User: This site on an HNH endonuclease mixes exposed hydrophobic side chains, charged groups and loop backbone. How can a helical minibinder cover the greasy parts without stranding the polar ones?

Target: MTPKKKDRITSIKNSSKKKKLENPDLSGFFRLMLEELSTIRMSMTGKAIHFPTVCNVCHILPKRLYKSVATCRDNIVFLHESEHTVFDMYLDRMEFDKLETEFPFVWKYAVKKVLDMESRGMIKERGRLIIEIIDRYDRRKD

Starting binder: MEKVEKALDAFADGINKKSKKELQKLLTEAKKAFLEAARKYGGDSEKVKELVEILEKAYERLMKKAKTPERKKTARAAYRYMSQNAEAAQ

Modelled complex:
Amino acid sequence: MTPKKKDRITSIKNSSKKKKLENPDLSGFFRLMLEELSTIRMSMTGKAIHFPTVCNVCHILPKRLYKSVATCRDNIVFLHESEHTVFDMYLDRMEFDKLETEFPFVWKYAVKKVLDMESRGMIKERGRLIIEIIDRYDRRKD
Amino acid sequence: MEKVEKALDAFADGINKKSKKELQKLLTEAKKAFLEAARKYGGDSEKVKELVEILEKAYERLMKKAKTPERKKTARAAYRYMSQNAEAAQ
Repeated sequence: MTPKKKDRITSIKNSSKKKKLENPDLSGFFRLMLEELSTIRMSMTGKAIHFPTVCNVCHILPKRLYKSVATCRDNIVFLHESEHTVFDMYLDRMEFDKLETEFPFVWKYAVKKVLDMESRGMIKERGRLIIEIIDRYDRRKD
Repeated sequence: MEKVEKALDAFADGINKKSKKELQKLLTEAKKAFLEAARKYGGDSEKVKELVEILEKAYERLMKKAKTPERKKTARAAYRYMSQNAEAAQ
């Protein structure tokens, strides 16, 4: 007993170029970031990272919302897993005062990199986070 | 400034000879020295620029000294790590 013929052309999806269309830049980028982190094995705060994983590769501007800079090294900080969770929580809630007090060095770096990327026209997306960062920190417009 | 230069010199002198663990210890000392200096000089933009220039010159020396591809990769990763601290200090 055999199923009837299939009319779909699904085998063409296995061409080598299909894999590039399925996010080849992002997975390759994470591999490069993990290689860099595995050489040093420390967070930006100086915490040891004994077993580097993608949980230690932290996007400043979230990769889902800011795809134009998702594979930009300037958009990356290395954090311990416990730090990353808290950092992302404050960032999602835009609690900039807590980022300033609880991640002072990391957040100073992050703001500088976001403003640098913005000034170079690299950030195509206009989400609320980038707008709020510019409003709070960009003094060139004053 | 002297503490940061000494720590970076120690890392550079060891780049071809020291193990990964030993280089990580030297880099940890360099980070501590850098953060100490950045806190001390945080209100003086000229002193912070000097600190950043010390780091940049140390990187150039590191890449020149590192002999193997693996040691060059270690030097580059160390520079990127320290560079984030320098960016934050400015």

Reply: It has to match shape and replace the hydrogen bonds to water that it displaces. The structures and binding effects here are computed, not measured, and may be mistaken. Mutated positions are the binder's, and the residues they touch are the target's.

User: Assess whether lysine 64 to arginine with alanine 77 to leucine damages binding. Lys64 has no lasting contact, while Ala77 rests against Thr39 and Ile40.

Reply: It doesn't; predicted binding improves, making this the best design so far. Leu77 keeps both contacts and reaches Glu36. Arg64 stays off the target, so extra packing by leucine is the likelier cause.

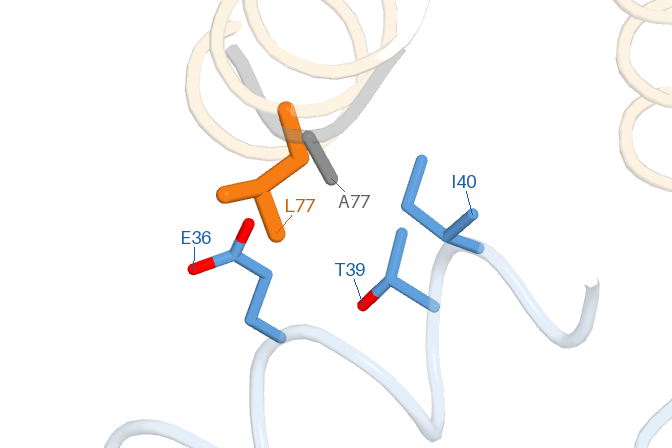
Alanine 77 to leucine beside Glu36, Thr39 and Ile40, with the old side chain gray, the new one orange and target residues blue. Each close-up shows one of several predicted models, with close polar atoms joined by dashes; the discussion ignores those that don't recur across predictions.

User: Would lysine 31 to glutamine with lysine 49 to aspartate likely compromise the hold? Lys31 hydrogen-bonds to the Ile40 backbone and touches Met42; Lys49 is off the interface.

Reply: Yes, likely by a lot, so the pair is dropped. Gln31 merely touches Ile40, and the binder's Gln24 and Gln84 lose hydrogen bonds too. Asp49 makes no steady contact, though its reversed charge could act indirectly.

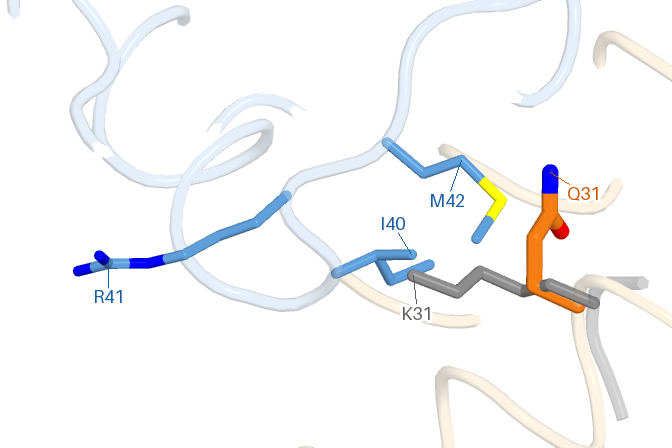
Lysine 31 to glutamine near Ile40, Arg41 and Met42.

User: Does alanine 78 to valine with tyrosine 81 to leucine enhance binding? Ala78 grazes Ile40. Tyr81 covers Ile40 and Met42 and hydrogen-bonds to the Ser43 backbone.

Reply: No, predicted binding falls sharply, and no reliable complex emerges. Branched valine may crowd Ile40, or leucine may fit poorly by the loop. Neither is kept.

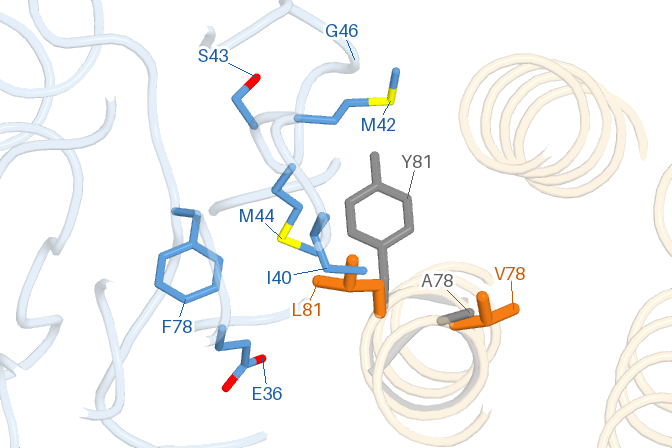
Alanine 78 to valine and tyrosine 81 to leucine, overlaid on the earlier pose near Ile40, Met42 and Ser43.

User: Assess whether lysine 73 to methionine with glutamine 84 to isoleucine damages binding. Lys73 forms a salt bridge with Glu35; Gln84 touches and hydrogen-bonds to Tyr109.

Reply: It doesn't; modelled binding improves greatly, and both carry forward. Met73 has no steady contact, while Ile84 lies against Met44 and Tyr109. Burying that hydrophobic surface may outweigh the lost polar bonds.

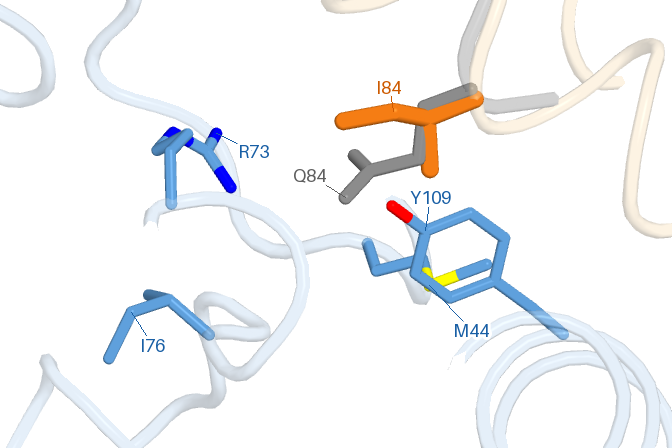
Glutamine 84 to isoleucine among Met44, Arg73 and Tyr109.

User: Would arginine 39 to glutamine with isoleucine 84 to histidine likely weaken the hold? Arg39 hydrogen-bonds to the Thr45 backbone and touches Thr45 and Phe105; Ile84 meets Met44 and Tyr109.

Reply: Yes, probably severely, so both are discarded. The binder has no dependable placement. Glutamine may be too short to replace arginine, though histidine could contribute.

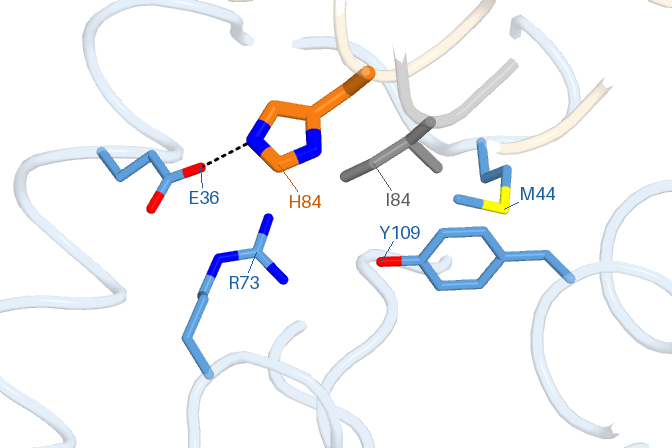
Isoleucine 84 to histidine near Met44, Arg73 and Tyr109.

User: Does lysine 32 to glutamine with threonine 74 to isoleucine enhance binding? Lys32 leans on Met42, and Thr74 brushes Thr39.

Reply: No, it is expected to reduce binding greatly and is rejected. The complex becomes uncertain, which such modest contacts do not readily explain.

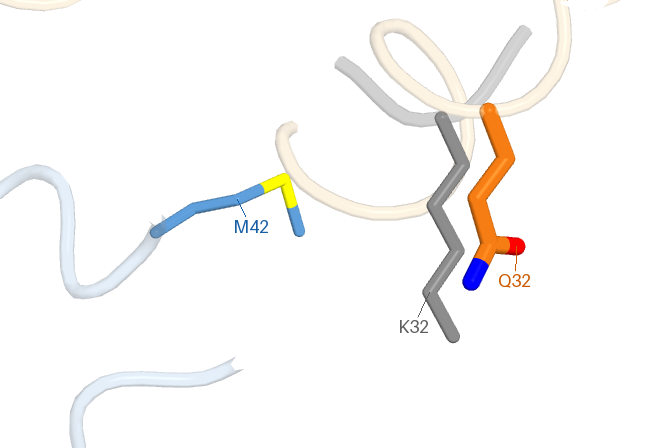
Lysine 32 to glutamine, superimposed on the earlier pose beside Met42.

User: Assess whether lysine 31 to glutamine, tyrosine 81 to asparagine and isoleucine 84 to histidine together damage binding. Lys31 and Tyr81 both touch Ile40 and Met42, bonding to the backbones of Ile40 and Ser43 respectively. Ile84 meets Met44 and Tyr109.

Reply: They don't; predicted binding improves, and all three join the best design so far. Gln31 preserves lysine's contacts, Asn81 touches only Ile40, and His84 lies on Tyr109 while hydrogen-bonding to the target's Arg73. Gln31 and His84 each appeared in a losing pair, so their value seems to depend on accompanying mutations.

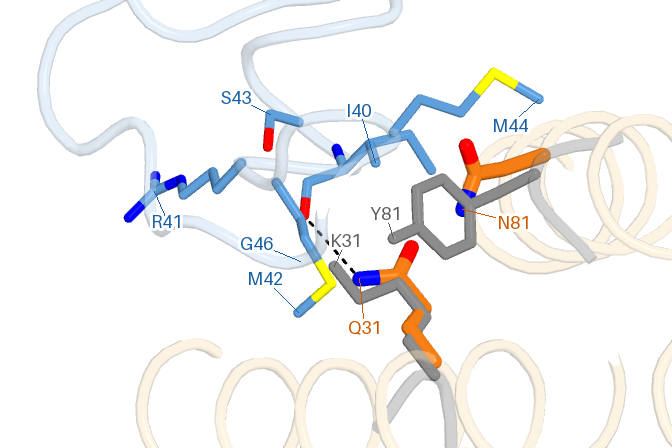
Lysine 31 to glutamine and tyrosine 81 to asparagine around Ile40, Met42 and Ser43.

User: Would glutamine 24 to glutamate, alanine 88 to methionine and alanine 89 to methionine likely compromise the hold? Gln24 bonds to the Thr39 backbone and touches Arg41. Ala88 sits against Phe105 and Tyr109; Ala89 skims Phe105 and Lys108.

Reply: Yes, likely badly, with no credible complex, so none stays. Glutamate cannot donate a hydrogen bond as glutamine does, and the methionines may crowd the aromatic rings.

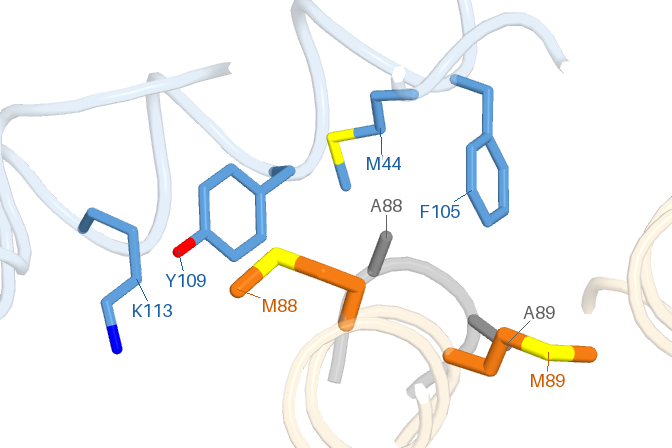
Alanines 88 and 89 to methionine, placed on the earlier pose near Phe105 and Tyr109.

User: Does glutamine 31 to asparagine with asparagine 81 to tyrosine enhance binding? Gln31 bonds to the Ile40 backbone and touches Ile40 and Met42; Asn81 touches Ile40.

Reply: No, computed binding drops steeply, the placement is unreliable, and both are dropped. Tyr81 was accommodated earlier, which suggests that asparagine at 31 is too short to reach the backbone.

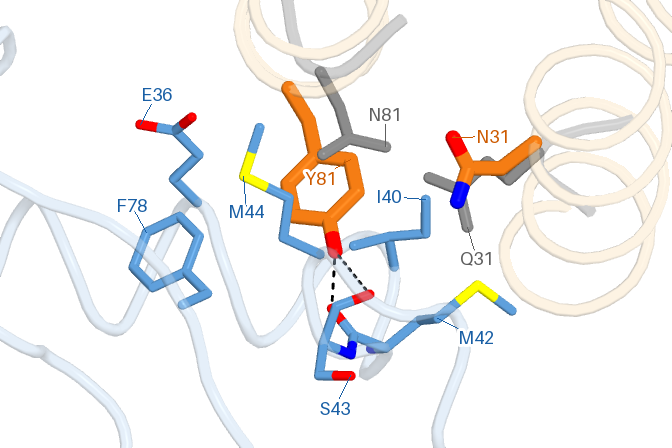
Glutamine 31 to asparagine and asparagine 81 to tyrosine near Ile40 and Met42.

User: Assess whether leucine 35 to threonine, leucine 77 to glutamine and alanine 88 to valine damage binding. Leu35 touches Phe105, Leu77 touches Glu36 and Thr39, and Ala88 meets Phe105 and Tyr109.

Reply: They do; predicted binding suffers heavily, without a trustworthy complex, so they are set aside. Replacing both leucines with polar residues probably sacrifices packing, and valine may be too bulky at 88.

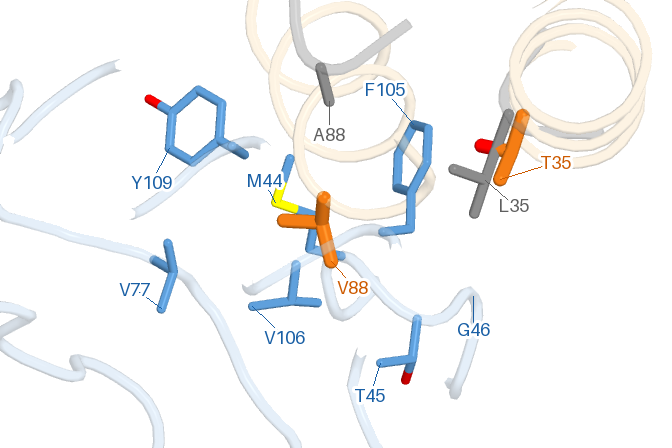
Leucine 35 to threonine and alanine 88 to valine, overlaid on the earlier pose near Phe105 and Tyr109.

User: Would threonine 74 to isoleucine with glutamate 87 to asparagine likely loosen the hold? Thr74 grazes Thr39; Glu87 forms a salt bridge with Lys113.

Reply: Yes, probably greatly, and neither is retained. Ile74 still only grazes Thr39. Asn87 touches Tyr109 and Lys113, its backbone bonding to Lys112. The binder's Gln24 and Gln31 lose their hydrogen bonds to target backbone, suggesting a costly shift in seating.

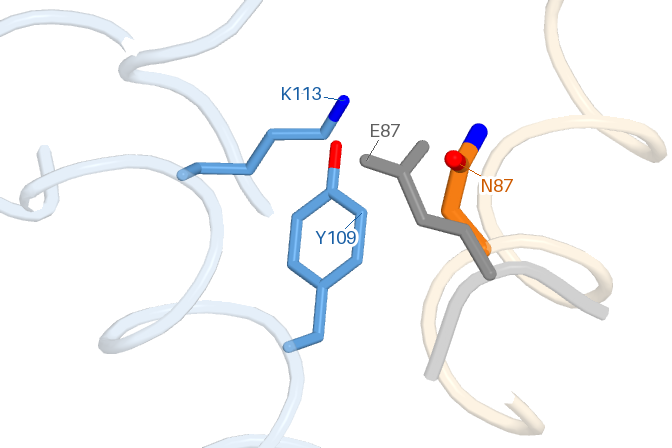
Glutamate 87 to asparagine beside Tyr109 and Lys113.

User: Does leucine 77 to tryptophan with arginine 80 to methionine enhance binding? Leu77 touches Glu36 and Thr39. Arg80 forms a salt bridge with Glu36 but lies near the target's like-charged Arg73.

Reply: No, modelled binding is much weaker, with no convincing complex, so both go. Tryptophan may be oversized, and methionine relieves repulsion only by surrendering the salt bridge.

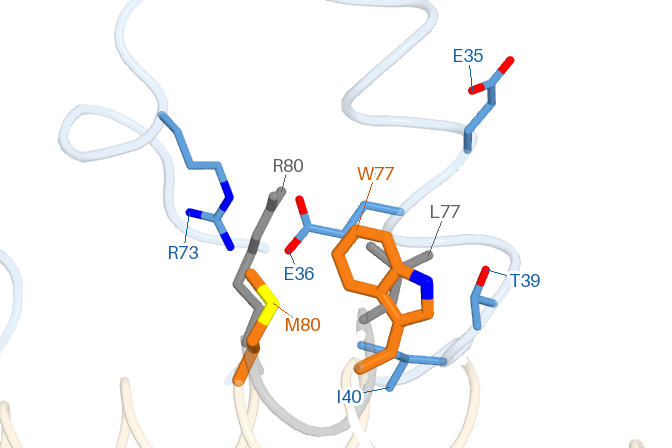
Leucine 77 to tryptophan and arginine 80 to methionine near Glu36, Thr39 and Arg73.

User: Assess whether arginine 39 to lysine with histidine 84 to glutamine damages binding. Arg39 touches Phe105; His84 bonds to Arg73 and touches Tyr109.

Reply: It doesn't; predicted binding is about the same, and the best design so far stands. Both replacements reproduce those contacts, probably because lysine remains long and positive and glutamine offers similar hydrogen bonding.

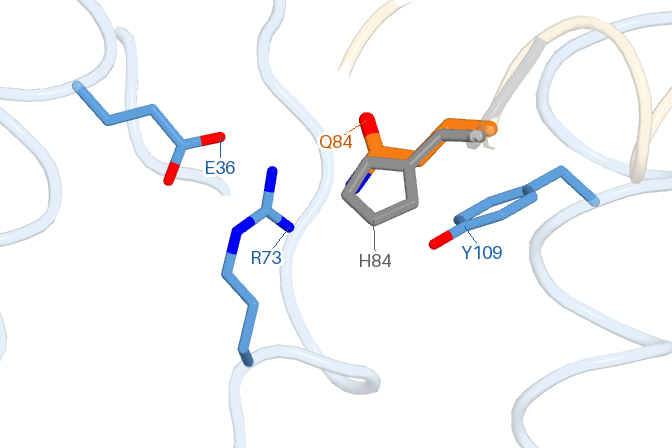
Histidine 84 to glutamine near Arg73 and Tyr109.

User: Would alanine 38 to methionine, arginine 39 to leucine and histidine 84 to tyrosine likely compromise the hold? Ala38 and Arg39 touch Phe105; His84 bonds to Arg73 and touches Tyr109.

Reply: Yes, likely severely, so none is adopted. Met38 and Leu39 still meet Phe105, while Tyr84 touches Arg73 and Tyr109 without the hydrogen bond. Added bulk or the lost charge at 39 may be responsible, but the contacts leave that open.

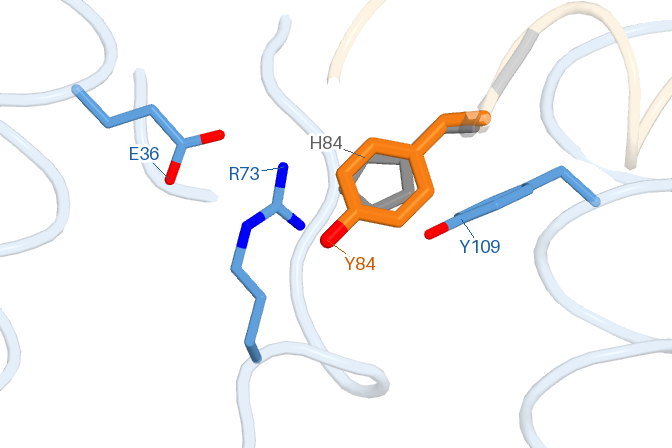
Histidine 84 to tyrosine near Arg73 and Tyr109.

User: Does glutamine 24 to leucine with leucine 27 to valine enhance binding? Gln24 bonds to the Thr39 backbone and touches Arg41; Leu27 rests on Thr39.

Reply: No, expected binding is far weaker and the placement doubtful, so the pair is abandoned. Leucine, like glutamate earlier, lacks glutamine's hydrogen-bond donor, and valine may fall short of Thr39.

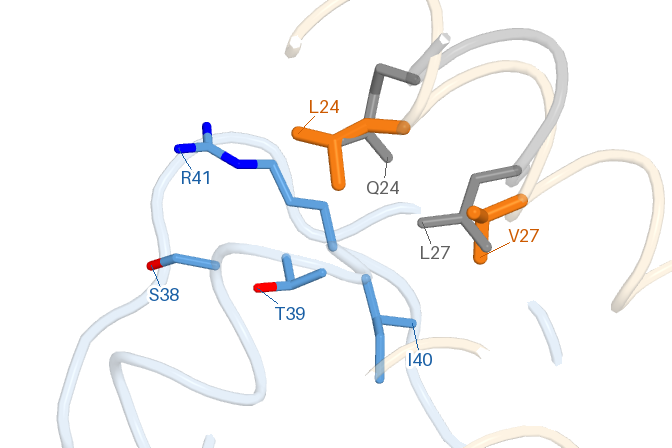
Glutamine 24 to leucine and leucine 27 to valine near Thr39 and Arg41.

User: Assess whether lysine 32 to glutamine with threonine 74 to glutamine damages binding. Lys32 touches Met42, and Thr74 brushes Thr39.

Reply: It does; predicted binding suffers greatly, no reliable complex forms, and both are rejected. Gln32 has now lost twice, but always alongside a mutation at 74, so either position could be responsible.

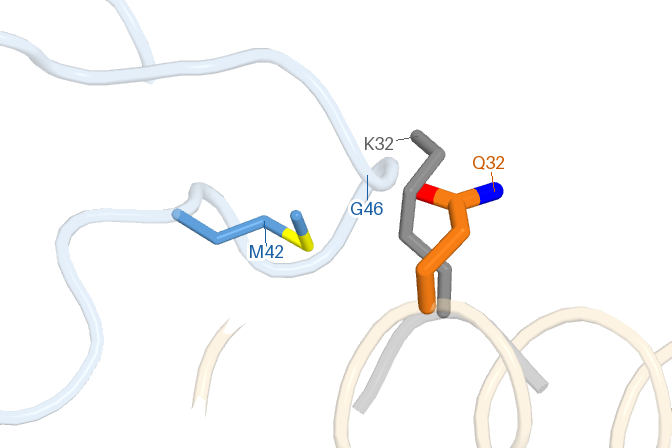
Lysine 32 to glutamine near Met42 and Gly46.

User: Would glycine 42 to threonine with glutamate 87 to leucine likely compromise the hold? Gly42, in a binder loop, has no lasting contact; Glu87 pairs with Lys113.

Reply: Unlikely; the hold would probably tighten, and both are kept. Thr42 reaches Lys108. Leu87 lies against Tyr109, Lys112 and Lys113, its backbone bonding to Lys112. Packing on the ring and the lysines' hydrocarbon stems may repay the lost salt bridge and the lost bond from the binder's His84 to Arg73.

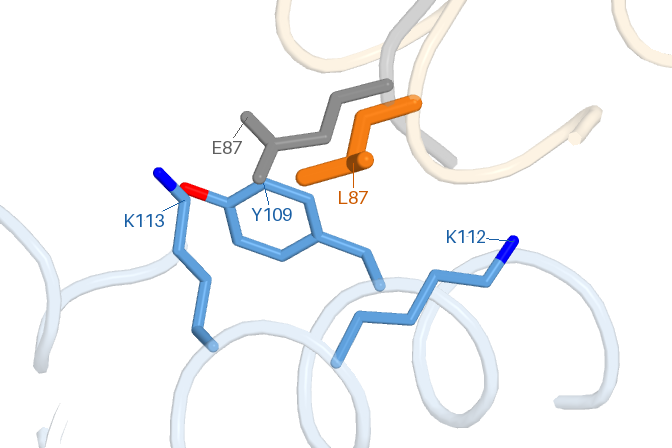
Glutamate 87 to leucine against Tyr109, Lys112 and Lys113.

User: Which design is best overall, and what does this target want?

Reply: That last variant, predicted to bind far better than the start, with a confidently modelled interface: MEKVEKALDAFADGINKKSKKELQKLLTEAQKAFLEAARKYTGDSEKVKELVEILEKAYERLMRKAKTPERKMTARLAYRNMSHNALAAQ

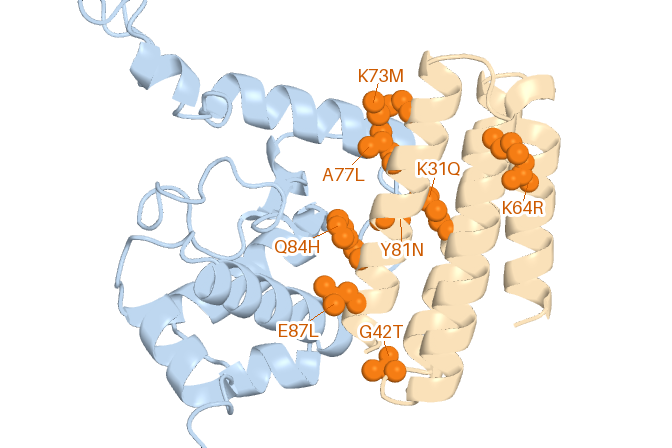
The final complex, target pale blue and binder pale orange, with side chains that differ from the start as orange spheres.

Because mutations came in groups, individual preferences are inferences. Along the target's Thr39 to Thr45 stretch, the predictions favor long hydrogen-bond donors reaching the backbone, namely the binder's Gln24, Gln31 and Arg39. Nearby, they favor leucines at 27 and 77 against Thr39, and Arg80 paired with Glu36.

Around the target's Phe105 and Tyr109, they favor leucines at 35 and 87, a small alanine at 88, and a medium-sized residue at 84, whether histidine, glutamine or isoleucine. Salt bridges from binder positions 73 and 87 appear dispensable.

The predictions argue against removing the donor at 24, shortening 31 to asparagine, putting tryptophan at 77, enlarging the alanines at 38, 78, 88 and 89, or disturbing Lys32 and Thr74.